# Side-chain swaps in a minibinder against a Flavobacteriaceae LTXXQ motif family protein

Target, the LTXXQ motif family protein: MKKLLLLVLFIGVAAGAQENKHEKIKALKRAHITEVLALSTAEAEKFWPVYKVYEDKMDVMRRSERKELGVFKRDSLESLTDAEANTLIDKLLEIKSKELEYRRELILELRKVISPKKVLKLKKAEEEFKRELLKQYRNRKGKE

Starting minibinder: LREGIEILEFVLELAEDDPDGMAEIVEEQIEWAREKIEEGLDDDEELEEYVTSTAFDLLDLYV

A model of the two together, with the target as the first chain:
């Protein structure tokens, strides 16, 4: 019955399959992290607002990094002046610095709302999610 | 090497909806890796590690 309801919901979501892939991935990530960390309802209510602030900031940084890396596709690296190359180096270093800063802020806030053991599990849960996404992609495309 | 290409193809699916030049970069990596298969290098462990590592680094930009 629960599997049948989920199948019907998936078919209905397919009819509304106009939703952003990004939002679908975020929903799957949320479910995966909740499961792996075994977040209680009370923990999840405090965890997810904090994690969302972090995700929104990281989305900005990831988008910035993608735009900076797009320069490499056109043999543009070889055509850069030294000044342009130094600007790009500084920009990429700044992105990484901000990402670390946002991660630190996340961890400090999460230590207030869940156990330190669950905070330690977060990195593993995030890595496992990436592999789970690839497994689902393989099943959808490969039909193996 | 085929597994690294599979990861790159997933990244390409994510990148094609967001026009920022990344789709072309990912396509170039896939084509390069396919050329290595045609050269008979599809079982080269060092090459597979390079492609897989690159593919995961690119995936991190979307996940």
């Amino acid at each position: 019955m629960k599997k049948l309801l989920l199948l019907v919901l998936f078919i209905g979501v397919a009819a509304g399959a106009q939703e952003n892939k990004h939002e679908k991935i975020k929903a799957l990530k949320r479910a995966h992290i909740t499961e792996v960390l075994a977040l209680s309802t009370a923990e999840a209510e405090k965890f997810w607002p904090v994690y969302k602030v972090y995700e929104d900031k990281m989305d900005v940084m990831r988008r910035s990094e993608r735009k900076e890396l797009g320069v490499f596709k056109r043999d543009s690296l070889e055509s850069l002046t030294d000044a342009e190359a130094n600007t790009l180096i500084d920009k990429l270093l700044e992105i990484k610095s901000k990402e670390l800063e946002y991660r630190r802020e996340l961890i400090l806030e999460l230590r207030k709302v869940i156990s330190p053991k669950k905070v330690l599990k977060l990195k593993k849960a995030e890595e496992e999610f990436k592999r789970e996404l690839l497994k689902q992609y393989r099943n959808r495309k490969g039909k193996e | 090497l085929r597994e690294g290409i599979e990861i790159l193809e997933f990244v390409l699916e994510l990148a094609e909806d967001d026009p920022d030049g990344m789709a072309e970069i990912v396509e170039e990596q896939i084509e390069w890796a396919r050329e290595k298969i045609e050269e008979g290098l599809d079982d080269d462990e060092e090459l597979e590690e390079y492609v897989t590592s690159t593919a995961f680094d690119l995936l991190d930009l979307y996940v």

All structures and binding effects described here were computed, not measured.

## Round 1: F10L and G21Y

Swapping in F10L and G21Y left predicted affinity about the same. In helix 1, the binder's F10 had rested against target L133, L134 and Y137, and the smaller leucine lost L134. In the loop, glycine had only grazed target K73, whereas Y21 lay against K73 and R74. A loss and a gain may have cancelled, and the starting design remained the baseline.

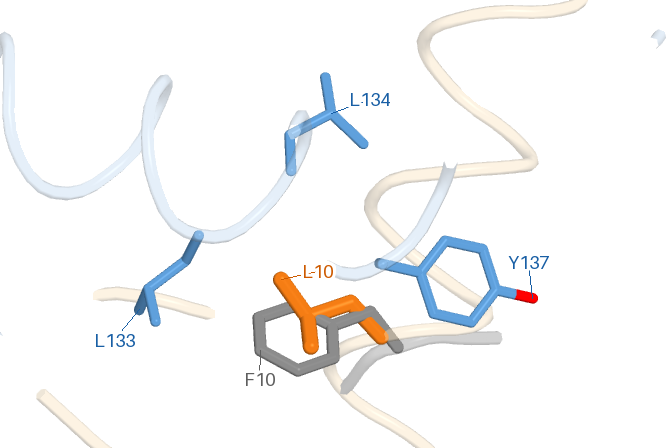
F10L beside target L133, L134 and Y137, with the old side chain gray, the new one orange and target residues blue. These views use one predicted model apiece and draw its polar contacts as dashes; the text goes by what most predictions agree on, which may be fewer bonds.

## Round 2: E6D, F56M and V63I

E6D, F56M and V63I made no appreciable difference to predicted binding and were not kept. Shortening the binder's E6 cost its salt bridge to target R138. In helix 3, M56 held target L134 but traded R131 for K130, while the C-terminal I63 traded target F129 for target I25.

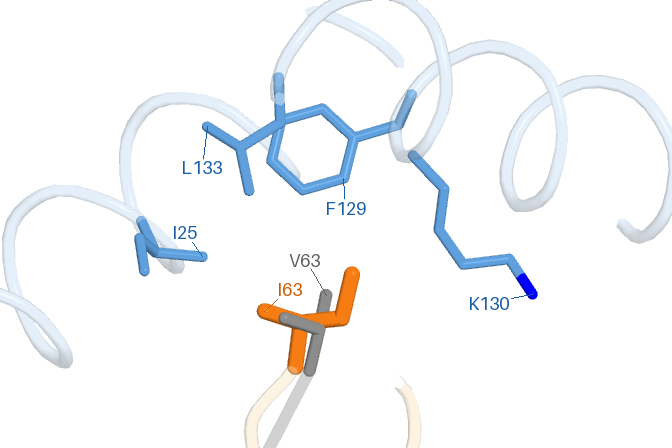
V63I with target I25, F129, K130 and L133.

## Round 3: E6L and F56W

With E6L and F56W, predicted affinity was essentially unchanged, so the baseline stood. L6 gave up the salt bridge to target R138 for nonpolar contact with L134, Y137 and R138. The larger W56 kept phenylalanine's partners, target R131 and L134, and added K130.

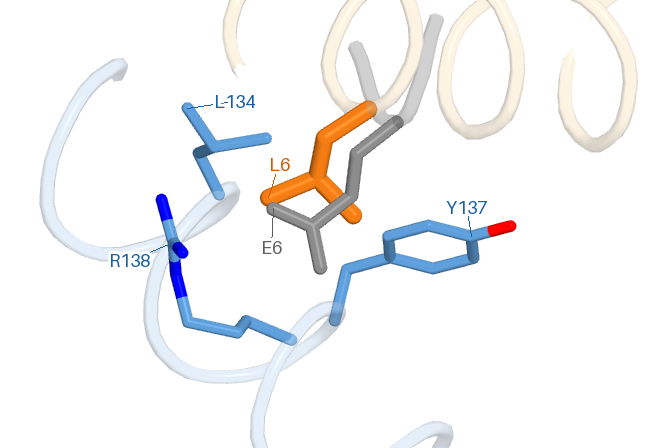
E6L near target L134, Y137 and R138.

## Round 4: F10L and F56W

Pairing F10L with F56W was predicted to strengthen binding, and this became the baseline. L10 again kept target L133 and Y137 while releasing L134, and W56 spanned K130, R131 and L134. The binder's E9 also gained a hydrogen bond to target Y137.

A broad indole ring suits the long aliphatic stems of lysine and arginine, which may have helped. Still, each swap had already appeared in a neutral pair, so neither could be credited alone.

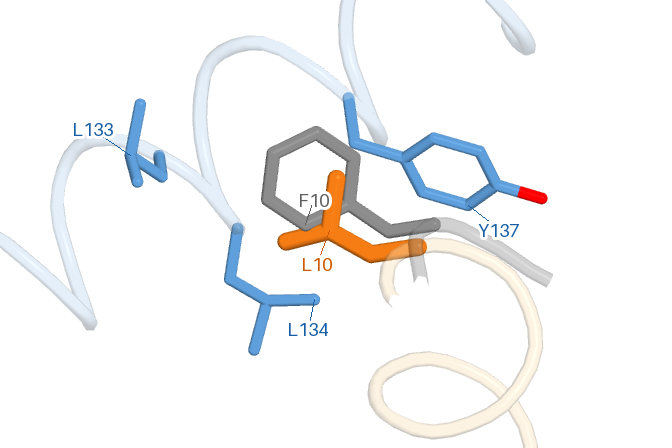
F10L against target L133, L134 and Y137.

## Round 5: E6D, D20S and E28R

Together, E6D, D20S and E28R were expected to enhance affinity, and all three were carried forward. This time D6 retained the salt bridge to target R138. In the loop, S20 stayed against target R66 but let go of K67. In helix 2, R28 brushed target R74, where glutamate had made no lasting contact. These modest changes did not clearly explain the gain.

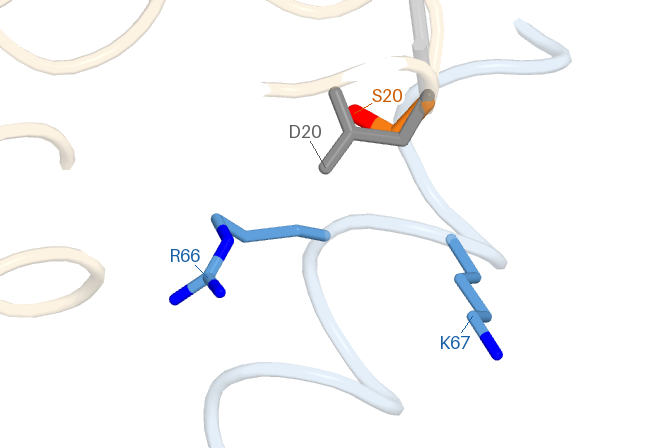
D20S next to target R66 and K67.

## Round 6: I7D, R28E and W56F

Predicted affinity was lower after I7D, R28E and W56F, and they were dropped. D7 formed a salt bridge with target R138, but the binder's D6 lost its own. F56 no longer reached target L134, and E28 only skimmed K73. Placing a carboxylate against the nonpolar L134 while withdrawing the tryptophan plausibly hurt.

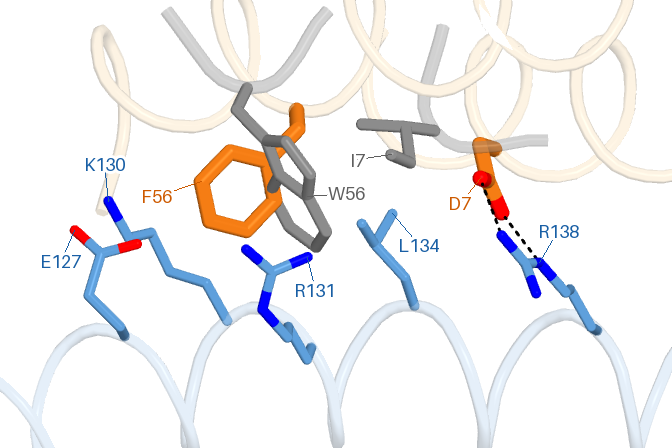
W56F and I7D among target E127, K130, R131, L134 and R138.

## Round 7: E3K, D18K and D60T

The swaps E3K, D18K and D60T were predicted to weaken binding, leaving the baseline in place. Each removed a salt bridge: binder E3 to target R131, D18 to R66, and D60 to K130. K3 made no stable contact, K18 put a positive charge near target R66, and T60 offered K130 only a hydrogen bond. The basic target surface seemed to prefer acidic partners here.

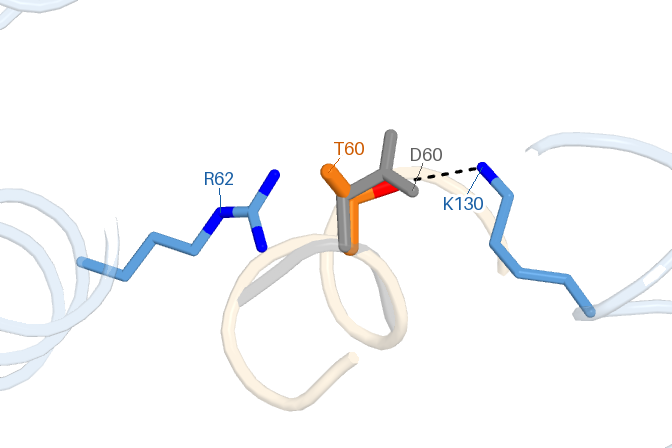
D60T with target R62 and K130.

## Round 8: L10F, R28E and W56F

Reverting three positions through L10F, R28E and W56F gave much lower predicted affinity, and the set was discarded. F10 regained target L134 and E28 hydrogen-bonded to the backbone of R74. However, F56 kept only target R131, and the binder's E9 lost its hydrogen bond to Y137. The result fitted the idea that L10 and W56 worked well together, although the change at 28 could have contributed.

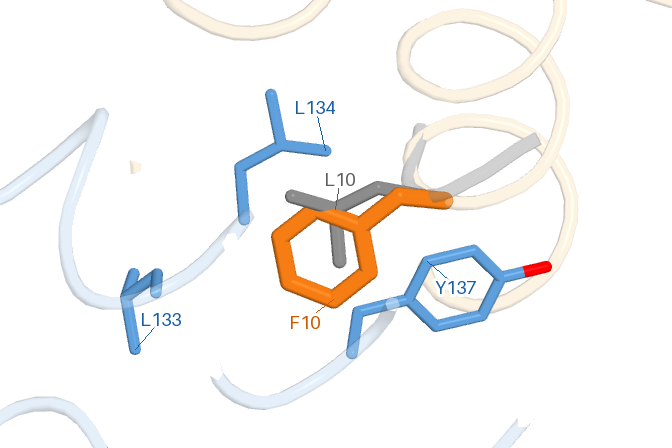
L10F beside target L133, L134 and Y137.

## Round 9: V26I, E48N and L59V

V26I, E48N and L59V yielded higher predicted affinity and formed the new baseline. Binder positions 26 in helix 2 and 48 in helix 3 had no persistent target contact before or after, and V59 touched target K130 as leucine had. The one added contact was between binder L10 and target L134. The helices may have settled differently, but the contacts left the cause unclear.

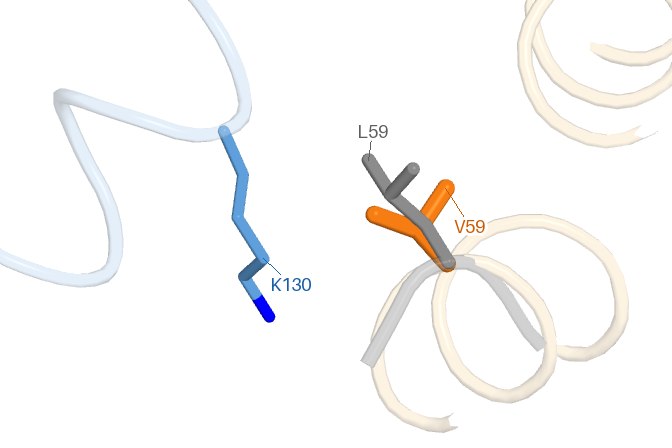
L59V next to target K130.

## Round 10: S20D and W56F

S20D with W56F was expected to reduce affinity and was set aside. D20 recovered contact with target K67, while F56 held K130 and R131 but lost L134. Poorer coverage of that leucine was a reasonable suspect, though the swaps were not tested separately.

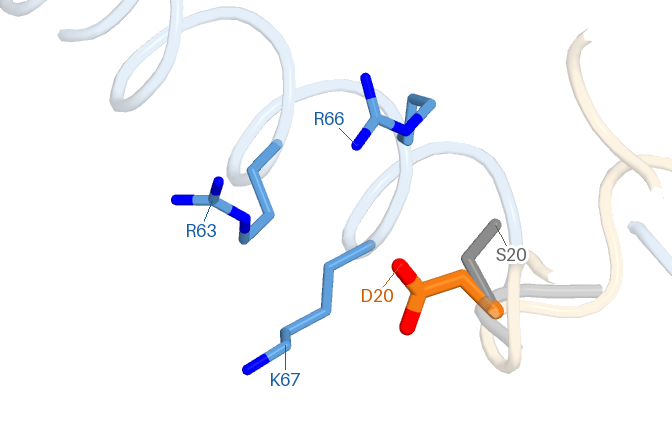
S20D near target R63, R66 and K67.

## Round 11: I7F, D18Y and W56D

I7F, D18Y and W56D were predicted to weaken binding greatly and were rejected. No reliable bound arrangement emerged, so the new contacts were unknown. In the baseline, I7 and W56 had both covered target L134, and D18 had paired with target R66. Disturbing both regions at once may have been too much.

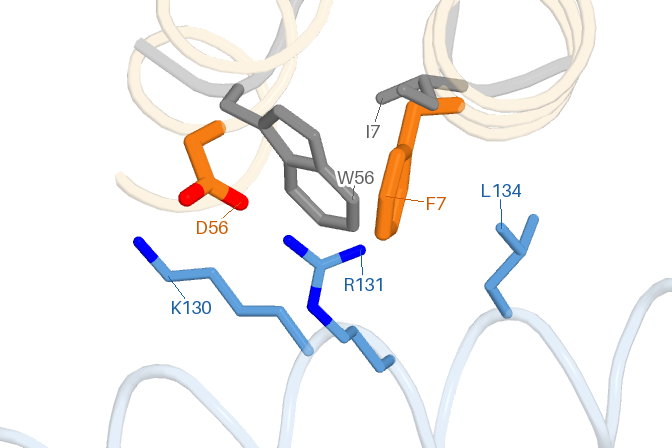
The W56D and I7F swaps, with target K130, R131 and L134.

## Round 12: E9Q, D17L and D60Y

Predicted affinity fell sharply with E9Q, D17L and D60Y, so the baseline held. Q9 still touched target Y137 but lost the hydrogen bond to it and the salt bridge to K143. Y60 leaned on target M58 and R62, giving up the salt bridge to K130. In the loop, L17 contacted target Q18 as aspartate had. As in round 7, lost charge pairs were a likely cost.

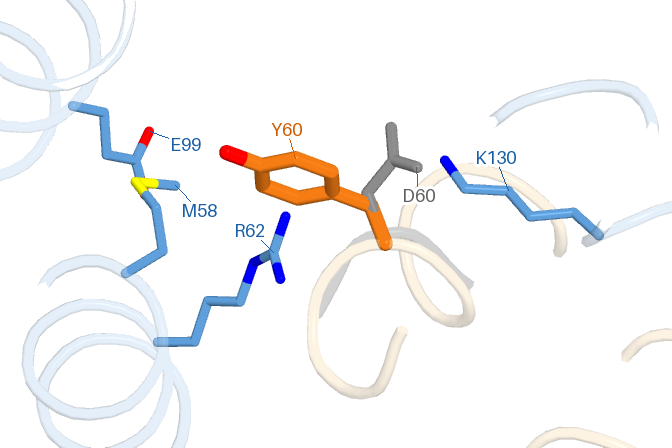
D60Y among target M58, R62, E99 and K130.

## Round 13: I7M and V59W

The pair I7M and V59W was expected to reduce affinity substantially and went no further. M7 stayed on target L134, and W59 added L133 to its K130 contact. Meanwhile, binder L10 lost target L134, and D6 and E9 both lost salt bridges to target K143. The bulky ring may have displaced helix 1, though the methionine could also have mattered.

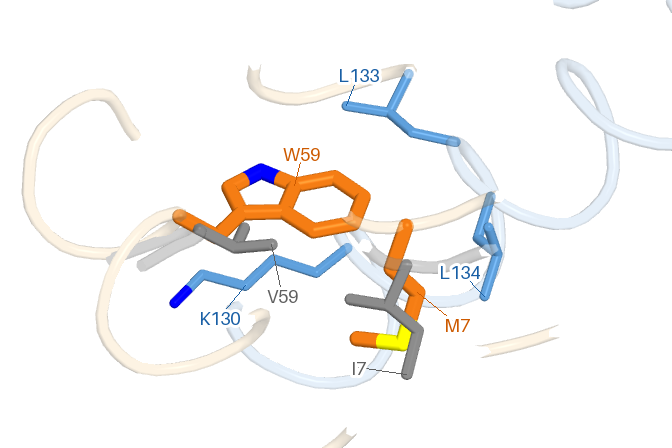
V59W and I7M with target K130, L133 and L134.

## Round 14: W56M and V63I

Introducing W56M and V63I lowered predicted affinity, and neither was retained. M56 kept target K130 and R131 but not L134. I63 gained target I25 and K130, lost L133, and moved its backbone hydrogen bond from R62 to K29. Both residues had appeared in the neutral round 2, but there methionine had replaced phenylalanine, perhaps a smaller sacrifice.

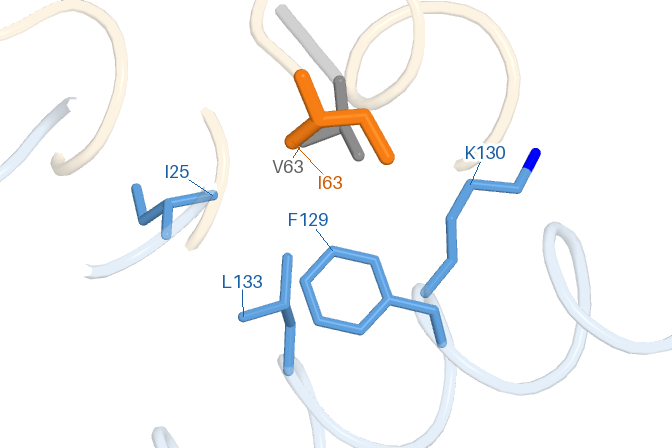
V63I beside target I25, F129, K130 and L133.

## Round 15: D6I and W56M

D6I plus W56M was predicted to weaken binding, and the baseline stayed. I6 touched target Y137 but could not replace aspartate's salt bridges to R138 and K143. M56 retained only target K130, and binder E9 lost its polar links to Y137 and K143. Either swap could have contributed.

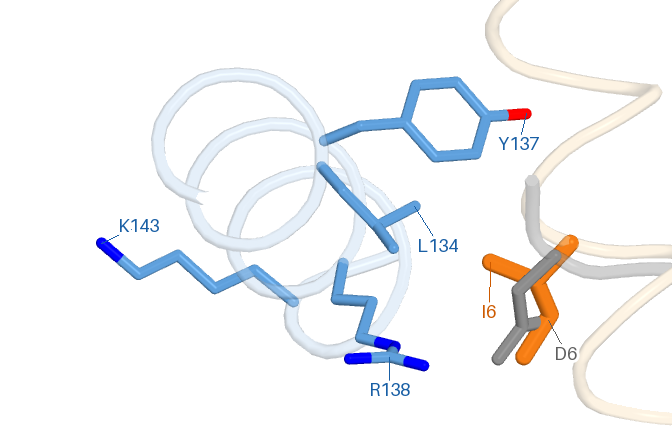
D6I near target L134, Y137, R138 and K143.

## Round 16: E9Y, W56E and Y62D

With E9Y, W56E and Y62D, predicted affinity was far lower, and the swaps were abandoned. The variant could not be placed on the target with confidence. Previously, E9 had engaged target Y137 and K143, W56 had covered K130, R131 and L134, and Y62 had lain along R66. The new acids apparently could not make up for those contacts, even beside basic residues.

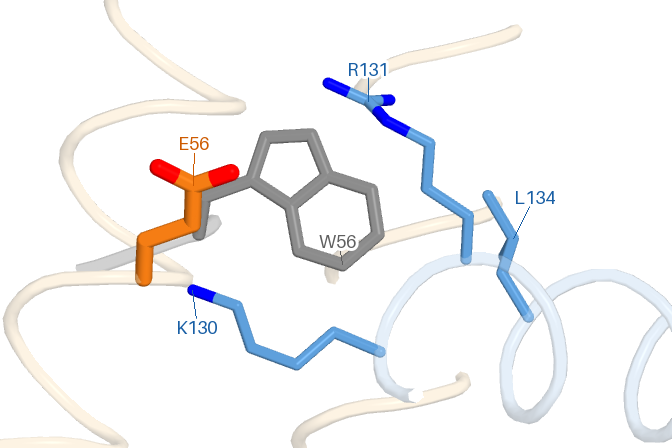
W56E laid onto the earlier design's pose, with target K130, R131 and L134.

## The final design and what the target wants

The best design came from round 9. It carried E6D, F10L, D20S, V26I, E28R, E48N, F56W and L59V, and its predicted affinity was far higher than the starting design's, with a confidently modelled interface.

Final sequence: LREGIDILELVLELAEDDPSGMAEIIERQIEWAREKIEEGLDDDEELNEYVTSTAWDLVDLYV

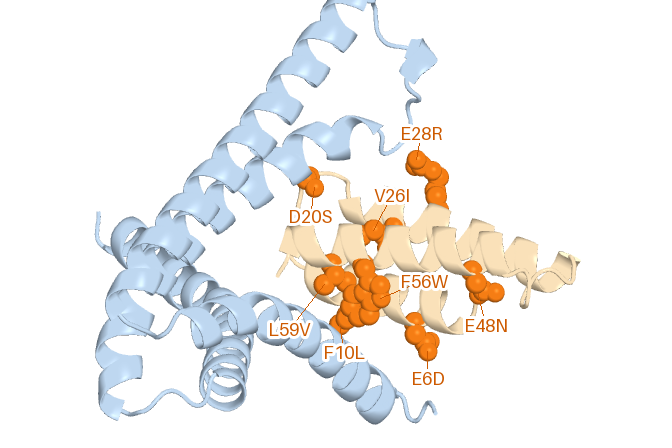
The final complex, with the target pale blue, the binder pale orange and side chains that differ from the start as orange spheres.

The predictions favored nonpolar cover for target L133, L134 and the stems of K130 and R131, supplied by binder I7, L10, W56, V59 and V63. Every variant that removed W56 fared worse, although it was never changed alone.

Around that patch, they favored acids facing basic target residues: binder D6 with R138 and K143, E9 with K143 (plus a hydrogen bond to Y137), D18 with R66, and D60 with K130. Along target E65 to K73, the best design used a small polar S20, a long R28, and nonpolar or aromatic M22, I25, L61 and Y62, though their individual contributions were not tested.

The combinations to avoid, by these predictions, stripped several interface acids, put an acid at binder position 7 or 56, or paired tryptophan at 59 with methionine at 7. Charge matching appeared to help around the nonpolar patch, but not to substitute for covering it.